An arginine projects from a helix of the target, a thioester reductase domain-containing protein from Actinomycetota, beside a patch of hydrophobic side chains. The binder is a nanobody. Every structure and outcome here is a model's prediction, not an experimental finding.

Target: MIAEALAGKRVAVTGATGFLGTALVERLLRSVPDCELVLLVRPGRRASAADRARREIFRNDCFDRLRSEVGDRFDAEVERRVRVVAGDVAVDGLGLGDEDRPLFASADVVVHSGGRELRLARRHRSRGQSPRSGAGGRPAS

Starting binder: EVQLVESGGGLVQAGESLRLSCAASGSDEEFLGMGWYRQPPGKQREGVAAITSTGVANYAESVKGRFAISKANAKNTVYLQMNSLRPEDTAVYYCKVFAGTKSYWGQGTQVTVSS

In silico complex, binder last:
């Protein structure tokens, strides 16, 4: 089962602000025990990637059920399990900064939710897994 | 190898309904989620609706209250019920699925809404 396969793993997600990507983030947090998420988010001109993730992902209506179930601890749980990194799937190297590139590269699994998969070069892996990273920072799509 | 078979498109008049289906086969992997996107004539592809394997749904504002996404208990099939169709809903509709952690696109099905 996917929950057993990903339990305790670091999972990178591209396209997390998209329709399917946002729902997948909710699904992973709900169903996969102790997974850590690294979300690749294109920063805005005036908003960091972390600010965009907060507004566009975690305030999305699809989180209403999970928010209700977790209660007051929802924000702390997101902070514990989720890292947001600033980047862009359309840019070589995903546009990751020096601190974020190793974190993203360390991910056990990459879930590609973005529409522009041509910019994600197939990465050399033992079983075709893409790189991983965490922690948010920055701006714009 | 995942195979996606989209169906249910066609030509209808404004105010009518259509139901799109996307059946996924060829994978032993659990599906994390499925969604519908559309590409109107001369425009970029845009998200319409998504549903996770646990039934959590997300909708574009322009379709809320008119469209409903659902999945079948027969698994690996997602539906888009499109009610009160408008000419601006005219587009090629694409299914996208996550089988395990990889995504796949369907070939698309044409929906044309005439006034």

Numbering runs sequentially along each chain, not by an antibody scheme. That arginine, target Arg27, meets the binder's CDR1 and CDR2 loops, while CDR3 lies against target Leu20, Leu24 and the strand from Val109 to His112. Each mutant alters the incumbent, the best binder so far, and is compared with it.

## Mutant 1

Q: What are isoleucine in place of Gly33 and aspartate in place of Gly100 likely to do to binding?

A: Likely diminish it greatly. Gly33 in CDR1 grazes target Leu20 and Leu24, and Gly100 in CDR3 grazes target Ile2. Side chains may not fit there, but no reliable complex emerges to show it. Both glycines stay.

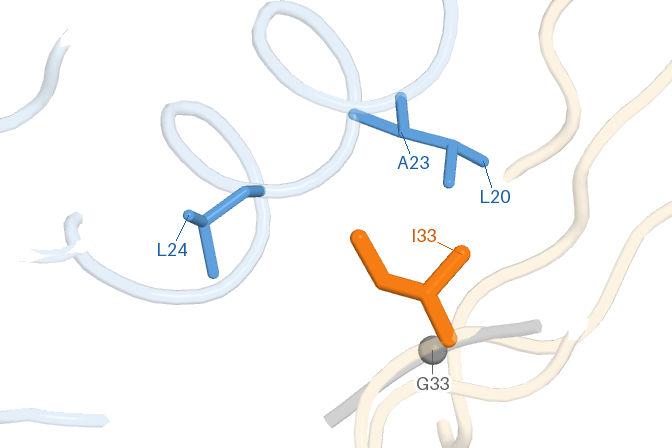
Isoleucine in place of Gly33 near target Leu20 and Leu24, with the old residue gray, the new orange and the target's blue. The close-ups each come from a single predicted structure, whose polar contacts are dashed; the text goes by what most predictions agree on, which may be fewer bonds.

## Mutant 2

Q: With aspartate in place of Leu32 and arginine in place of Ser103, is the mutant a stronger binder than the incumbent?

A: No, it is predicted to be far weaker and is dropped. Leu32 rests against target Ile2, Leu24 and Arg27, while Ser103 only brushes target His112. The new pose is uncertain, but burying a charge among greasy residues is usually costly.

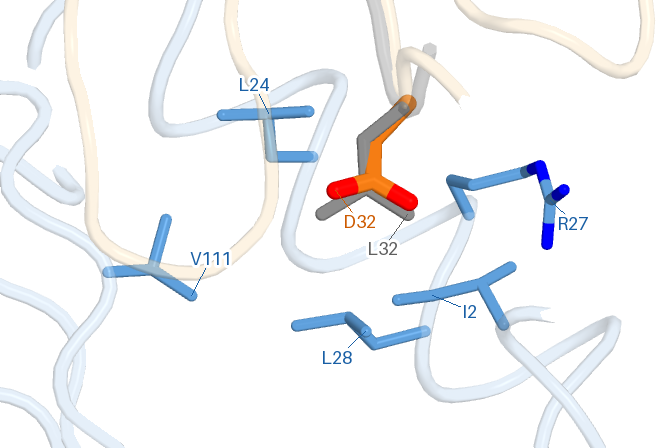
Aspartate in place of Leu32, overlaid on the incumbent's pose near target Ile2, Leu24 and Arg27.

## Mutant 3

Q: Do arginines in place of Glu30 and Phe98 weaken or strengthen binding?

A: They sharply weaken predicted binding, leaving no dependable pose. Glu30 forms a salt bridge with target Arg27, which arginine could repel. Phe98 nestles against target Leu20, Leu24 and Val111, probably a poor home for a charge. The incumbent stands.

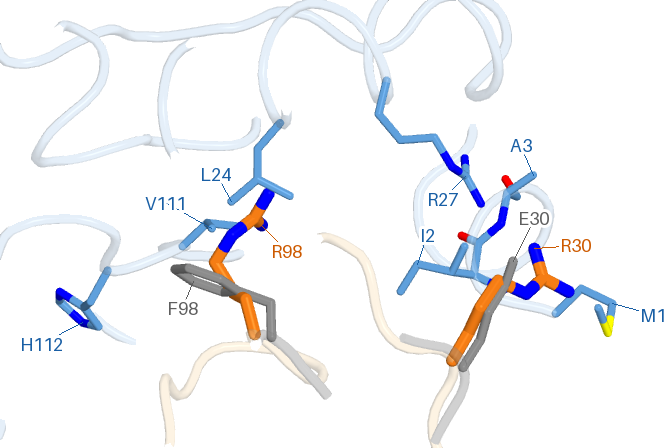
Arginines in place of Glu30 and Phe98, overlaid near target Ile2, Arg27 and Val111.

## Mutant 4

Q: Do glutamine in place of Asn58 and histidine in place of Phe98 leave affinity intact?

A: No, computed affinity drops steeply. Asn58 in CDR2 hydrogen-bonds to the backbone of target Phe19. That bond or Phe98's packing may suffer, though the mutant cannot be placed with confidence. Neither substitution is kept.

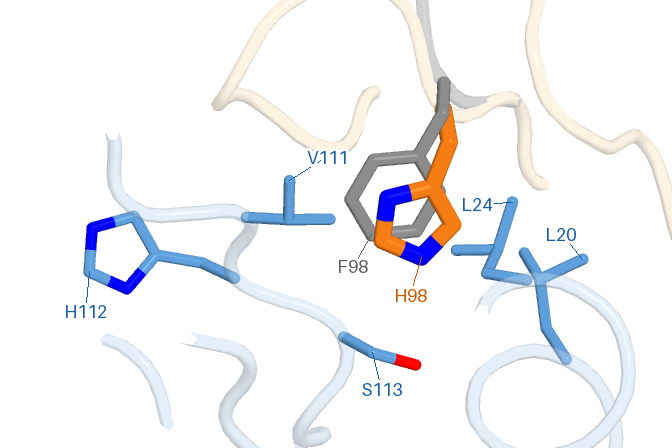
Histidine in place of Phe98, overlaid near target Leu20, Leu24 and His112.

## Mutant 5

Q: What happens to affinity with arginine in place of Glu30 and tyrosine in place of Gly100?

A: Predicted affinity plunges, so the incumbent remains. The new contacts are unknown. Charge reversal beside target Arg27 is again suspect, as is a bulky ring near target Ile2.

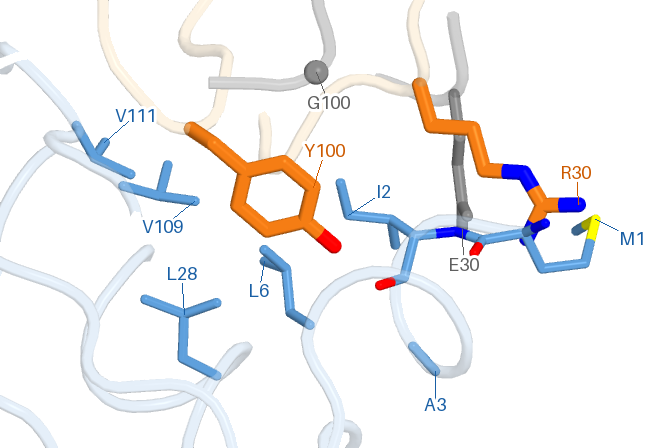
Arginine in place of Glu30 and tyrosine in place of Gly100, overlaid near target Ile2 and Val111.

## Mutant 6

Q: Suppose the binder has threonine in place of Gly35 and tyrosine in place of Thr54. Is that an upgrade?

A: No, a large predicted downgrade, and it is discarded. Gly35 skims target Leu20, and Thr54 leans on target Arg27. Both replacements are larger, but without a trustworthy pose, crowding is only a guess.

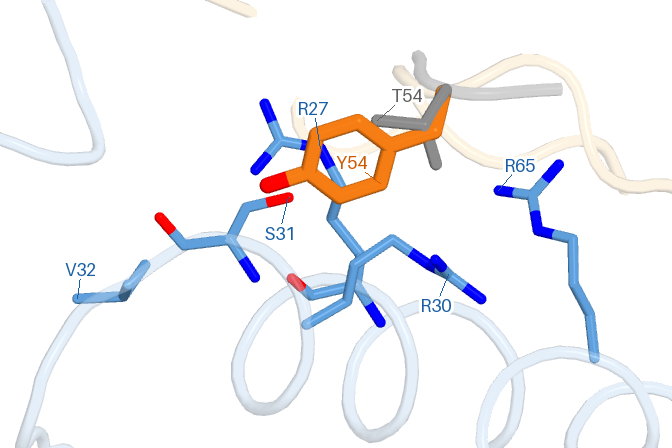
Tyrosine in place of Thr54, overlaid near target Arg27, Arg30 and Arg65.

## Mutant 7

Q: What are serine in place of Thr54, valine in place of Phe98 and isoleucine in place of Thr101 likely to do to binding?

A: Likely diminish it. Ser54 only grazes target Arg27. Val98 still meets target Leu20 and Leu24 but loses Val111 and His112. Ile101 retains target Val109 and Val111 and adds a backbone hydrogen bond with His112, apparently too little compensation. The incumbent holds.

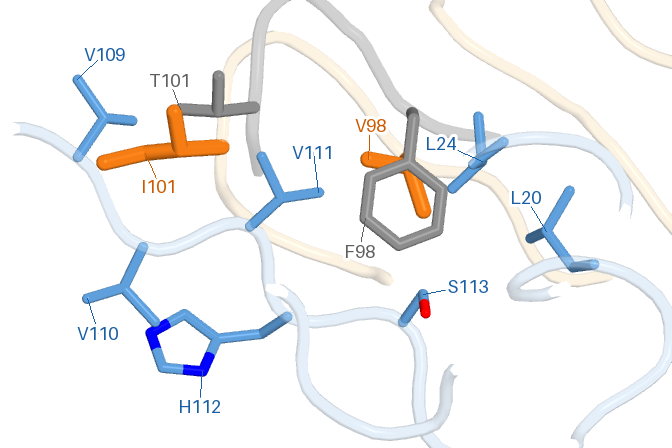
Valine in place of Phe98 and isoleucine in place of Thr101, near target Leu20, Val111 and His112.

## Mutant 8

Q: With tryptophan in place of Leu32 and leucine in place of Gly100, is the mutant stronger than the incumbent?

A: No, it is modelled as much weaker and is set aside. Both positions border target Ile2, so either addition of bulk could interfere. No credible complex is available to tell them apart.

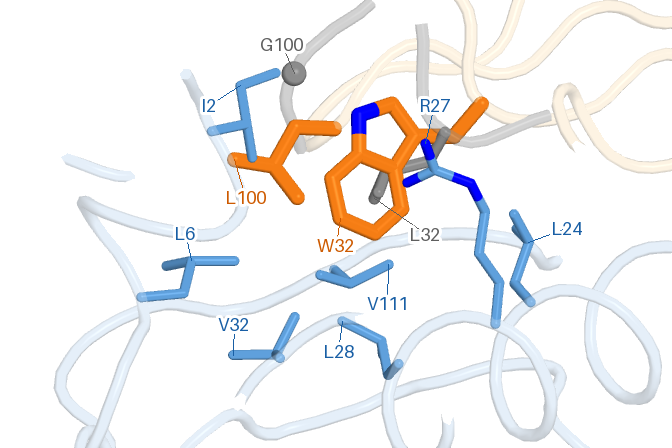
Tryptophan in place of Leu32 and leucine in place of Gly100, near target Ile2, Leu6 and Val111.

## Mutant 9

Q: Do tyrosine in place of Ser53 and glycine in place of Tyr59 weaken or strengthen binding?

A: They are expected to weaken it severely. Ser53 hydrogen-bonds to target Arg27, and Tyr59 lightly contacts target Phe19. The mutant's placement is unresolved; the new ring may clash, or glycine may loosen CDR2. Neither goes forward.

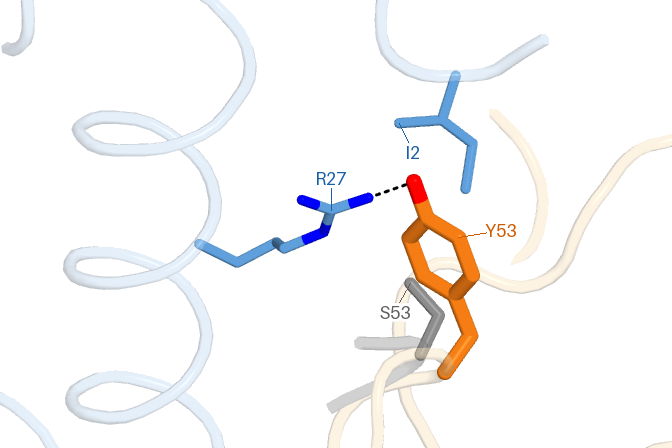
Tyrosine in place of Ser53, near target Ile2 and Arg27.

## Mutant 10

Q: Do phenylalanine in place of Gly35, tyrosine in place of Phe98 and isoleucine in place of Thr101 leave affinity intact?

A: No, predicted affinity drops heavily, and the incumbent stays. Gly35 and Phe98 both adjoin target Leu20, where an extra ring and hydroxyl may not fit. Thr101 lies on the target strand, but an unreliable pose leaves isoleucine's effect unclear.

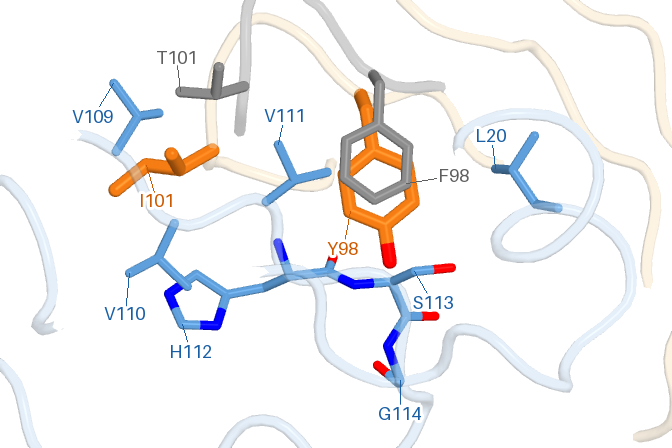
Tyrosine in place of Phe98 and isoleucine in place of Thr101, overlaid near target Leu20 and Val111.

## Mutant 11

Q: What happens to affinity with asparagines in place of Gly35 and Gly100, and serine in place of Asn58?

A: Computed affinity falls a long way, with no convincing pose. Serine may miss Asn58's bond to target Phe19, and the asparagines may crowd target Leu20 and Ile2. The starting binder remains the incumbent.

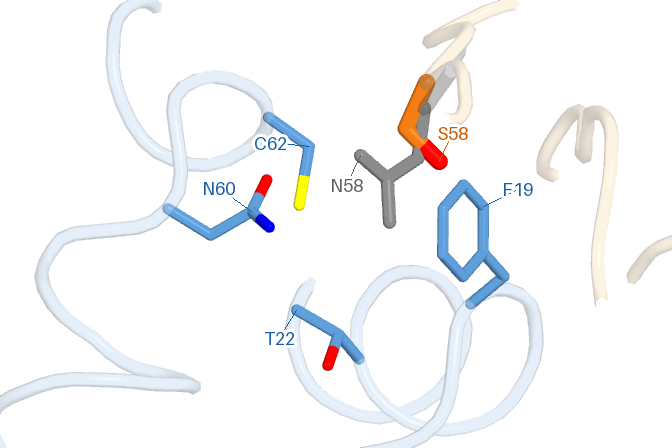
Serine in place of Asn58, overlaid near target Phe19, Thr22 and Asn60.

## Mutant 12

Q: Suppose the binder has methionine in place of Ser53, leucine in place of Asn58 and glutamine in place of Phe98. Is that an upgrade?

A: Yes, a predicted upgrade, and all three carry forward. Leu58 trades a hydrogen bond for packing against target Phe19, Thr22, Ala23, Asn60 and Cys62. Gln98 keeps target Leu20 and Leu24, loses Val111, and hydrogen-bonds to the His112 backbone, which plausibly suits a spot between greasy helix and strand edge. Met53 gives up the bond to target Arg27.

Binder Leu32, Tyr37 and Thr101 gain hydrogen bonds to target Arg27, Leu20 and His112 respectively, while binder Ala50 and Thr101 lose some packing. No single substitution can take the credit.

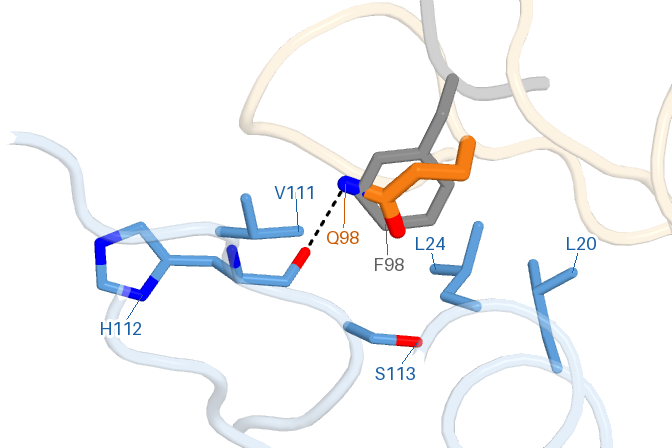
Glutamine in place of Phe98, near target Leu20, Leu24 and His112.

## Mutant 13

Q: What are tryptophan in place of Leu32 and valine in place of Ala99 likely to do to binding?

A: Likely enhance it, making this the new incumbent. Trp32 keeps leucine's contact with target Ile2 and its backbone bond to Arg27, and also reaches target Leu6 and Val111. Position 99 makes no lasting contact either way, so the broad ring is a plausible but unisolated cause. Mutant 8 also carries Trp32, suggesting its trouble lies in Leu100 or the earlier background.

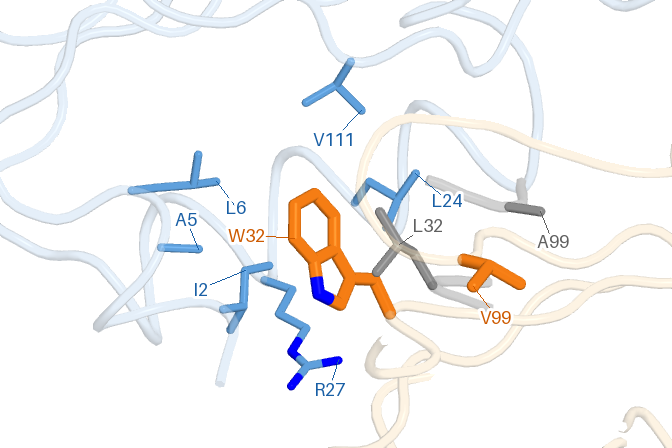
Tryptophan in place of Leu32 and valine in place of Ala99, with target Ile2, Leu6 and Val111.

## Mutant 14

Q: With valine in place of Ala50, threonine in place of Val56 and leucine in place of Gln98, is the mutant stronger than the incumbent?

A: No, it is predicted to be far weaker and is not kept. Leu98 meets only target Val111, losing both leucines and the His112 bond. Val50 adds target Leu20, and Thr56 swaps packing for hydrogen bonds to target Glu26 and Arg30. The binder shifts, and its Glu30, Trp32 and Thr52 lose their links to target Arg27, probably outweighing new ones from binder Thr54.

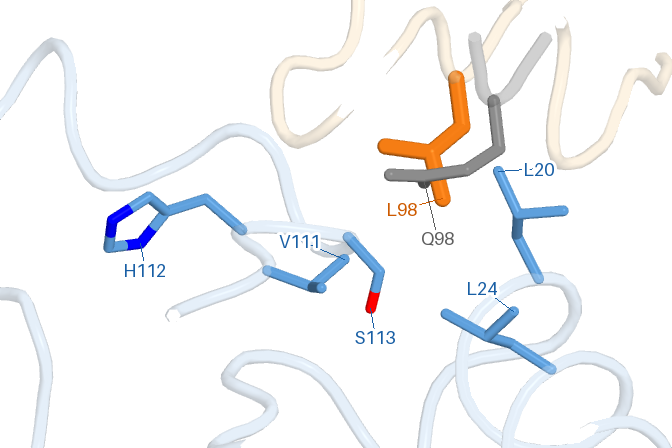
Leucine in place of Gln98, with target Leu20, Val111 and His112.

## Mutant 15

Q: Do leucine in place of Gly33, glycine in place of Ala57 and phenylalanine in place of Leu58 weaken or strengthen binding?

A: They greatly weaken modelled binding, and the pose becomes doubtful. Leu33 may crowd target Leu20 and Leu24, or Phe58 may overfill leucine's niche by target Phe19. Ala57 merely skirts target Cys62. The incumbent stands.

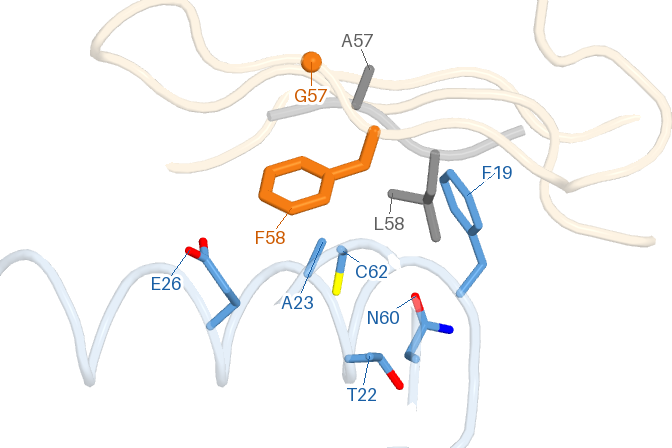
Phenylalanine in place of Leu58 and glycine in place of Ala57, near target Phe19, Thr22 and Cys62.

## Mutant 16

Q: Do isoleucine in place of Glu30 and glutamate in place of Val56 leave affinity intact?

A: No, predicted affinity drops sharply, and neither is kept. Ile30 retains target Met1 but loses the Arg27 salt bridge and a hydrogen bond to the Ile2 backbone. Binder Trp32 also releases target Arg27. Glu56 gains salt bridges to target Arg30 and Arg65, yet sits close to like-charged Glu26, where valine packs without repulsion. The losses apparently dominate.

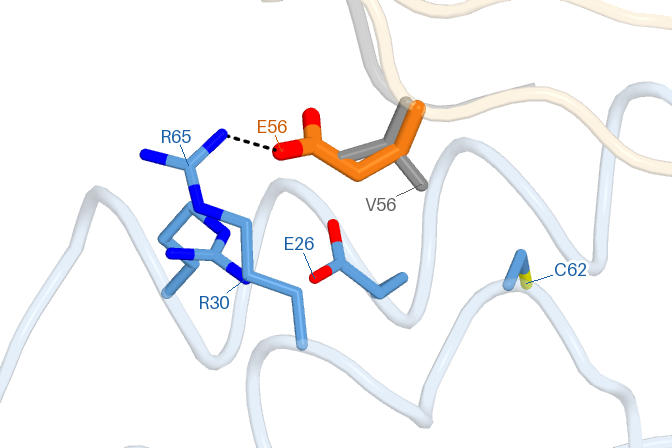
Glutamate in place of Val56, near target Glu26, Arg30 and Arg65.

## What this target wants

The best design is mutant 13, predicted to be far better than the start: EVQLVESGGGLVQAGESLRLSCAASGSDEEFWGMGWYRQPPGKQREGVAAITMTGVALYAESVKGRFAISKANAKNTVYLQMNSLRPEDTAVYYCKVQVGTKSYWGQGTQVTVSS

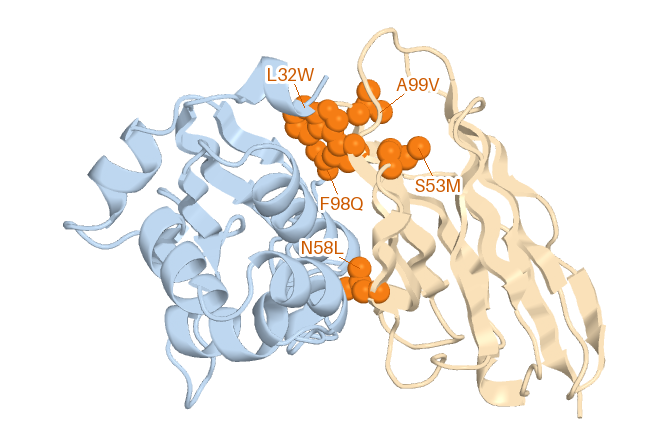
The final complex, with the target pale blue, the binder pale orange and the substituted side chains as orange spheres.

This binder carries Trp32, Met53, Leu58, Gln98 and Val99. The predictions favor an acid at binder position 30 for target Arg27, a broad aromatic at 32 for target Ile2, Leu6 and Val111, and leucine at 58 against target Phe19. At 98 they favor glutamine, which touches target Leu20 and Leu24 while bonding to the His112 backbone. Binder Lys96, Thr101 and Ser103 add hydrogen bonds along that stretch, and binder Lys64 pairs with target Asp61.

The predictions disfavor removing the binder's Glu30, enlarging its Gly33, Gly35 or Gly100, putting charge at 32 or 98, and making Val56 polar. Because every mutant combines substitutions, each preference remains an inference.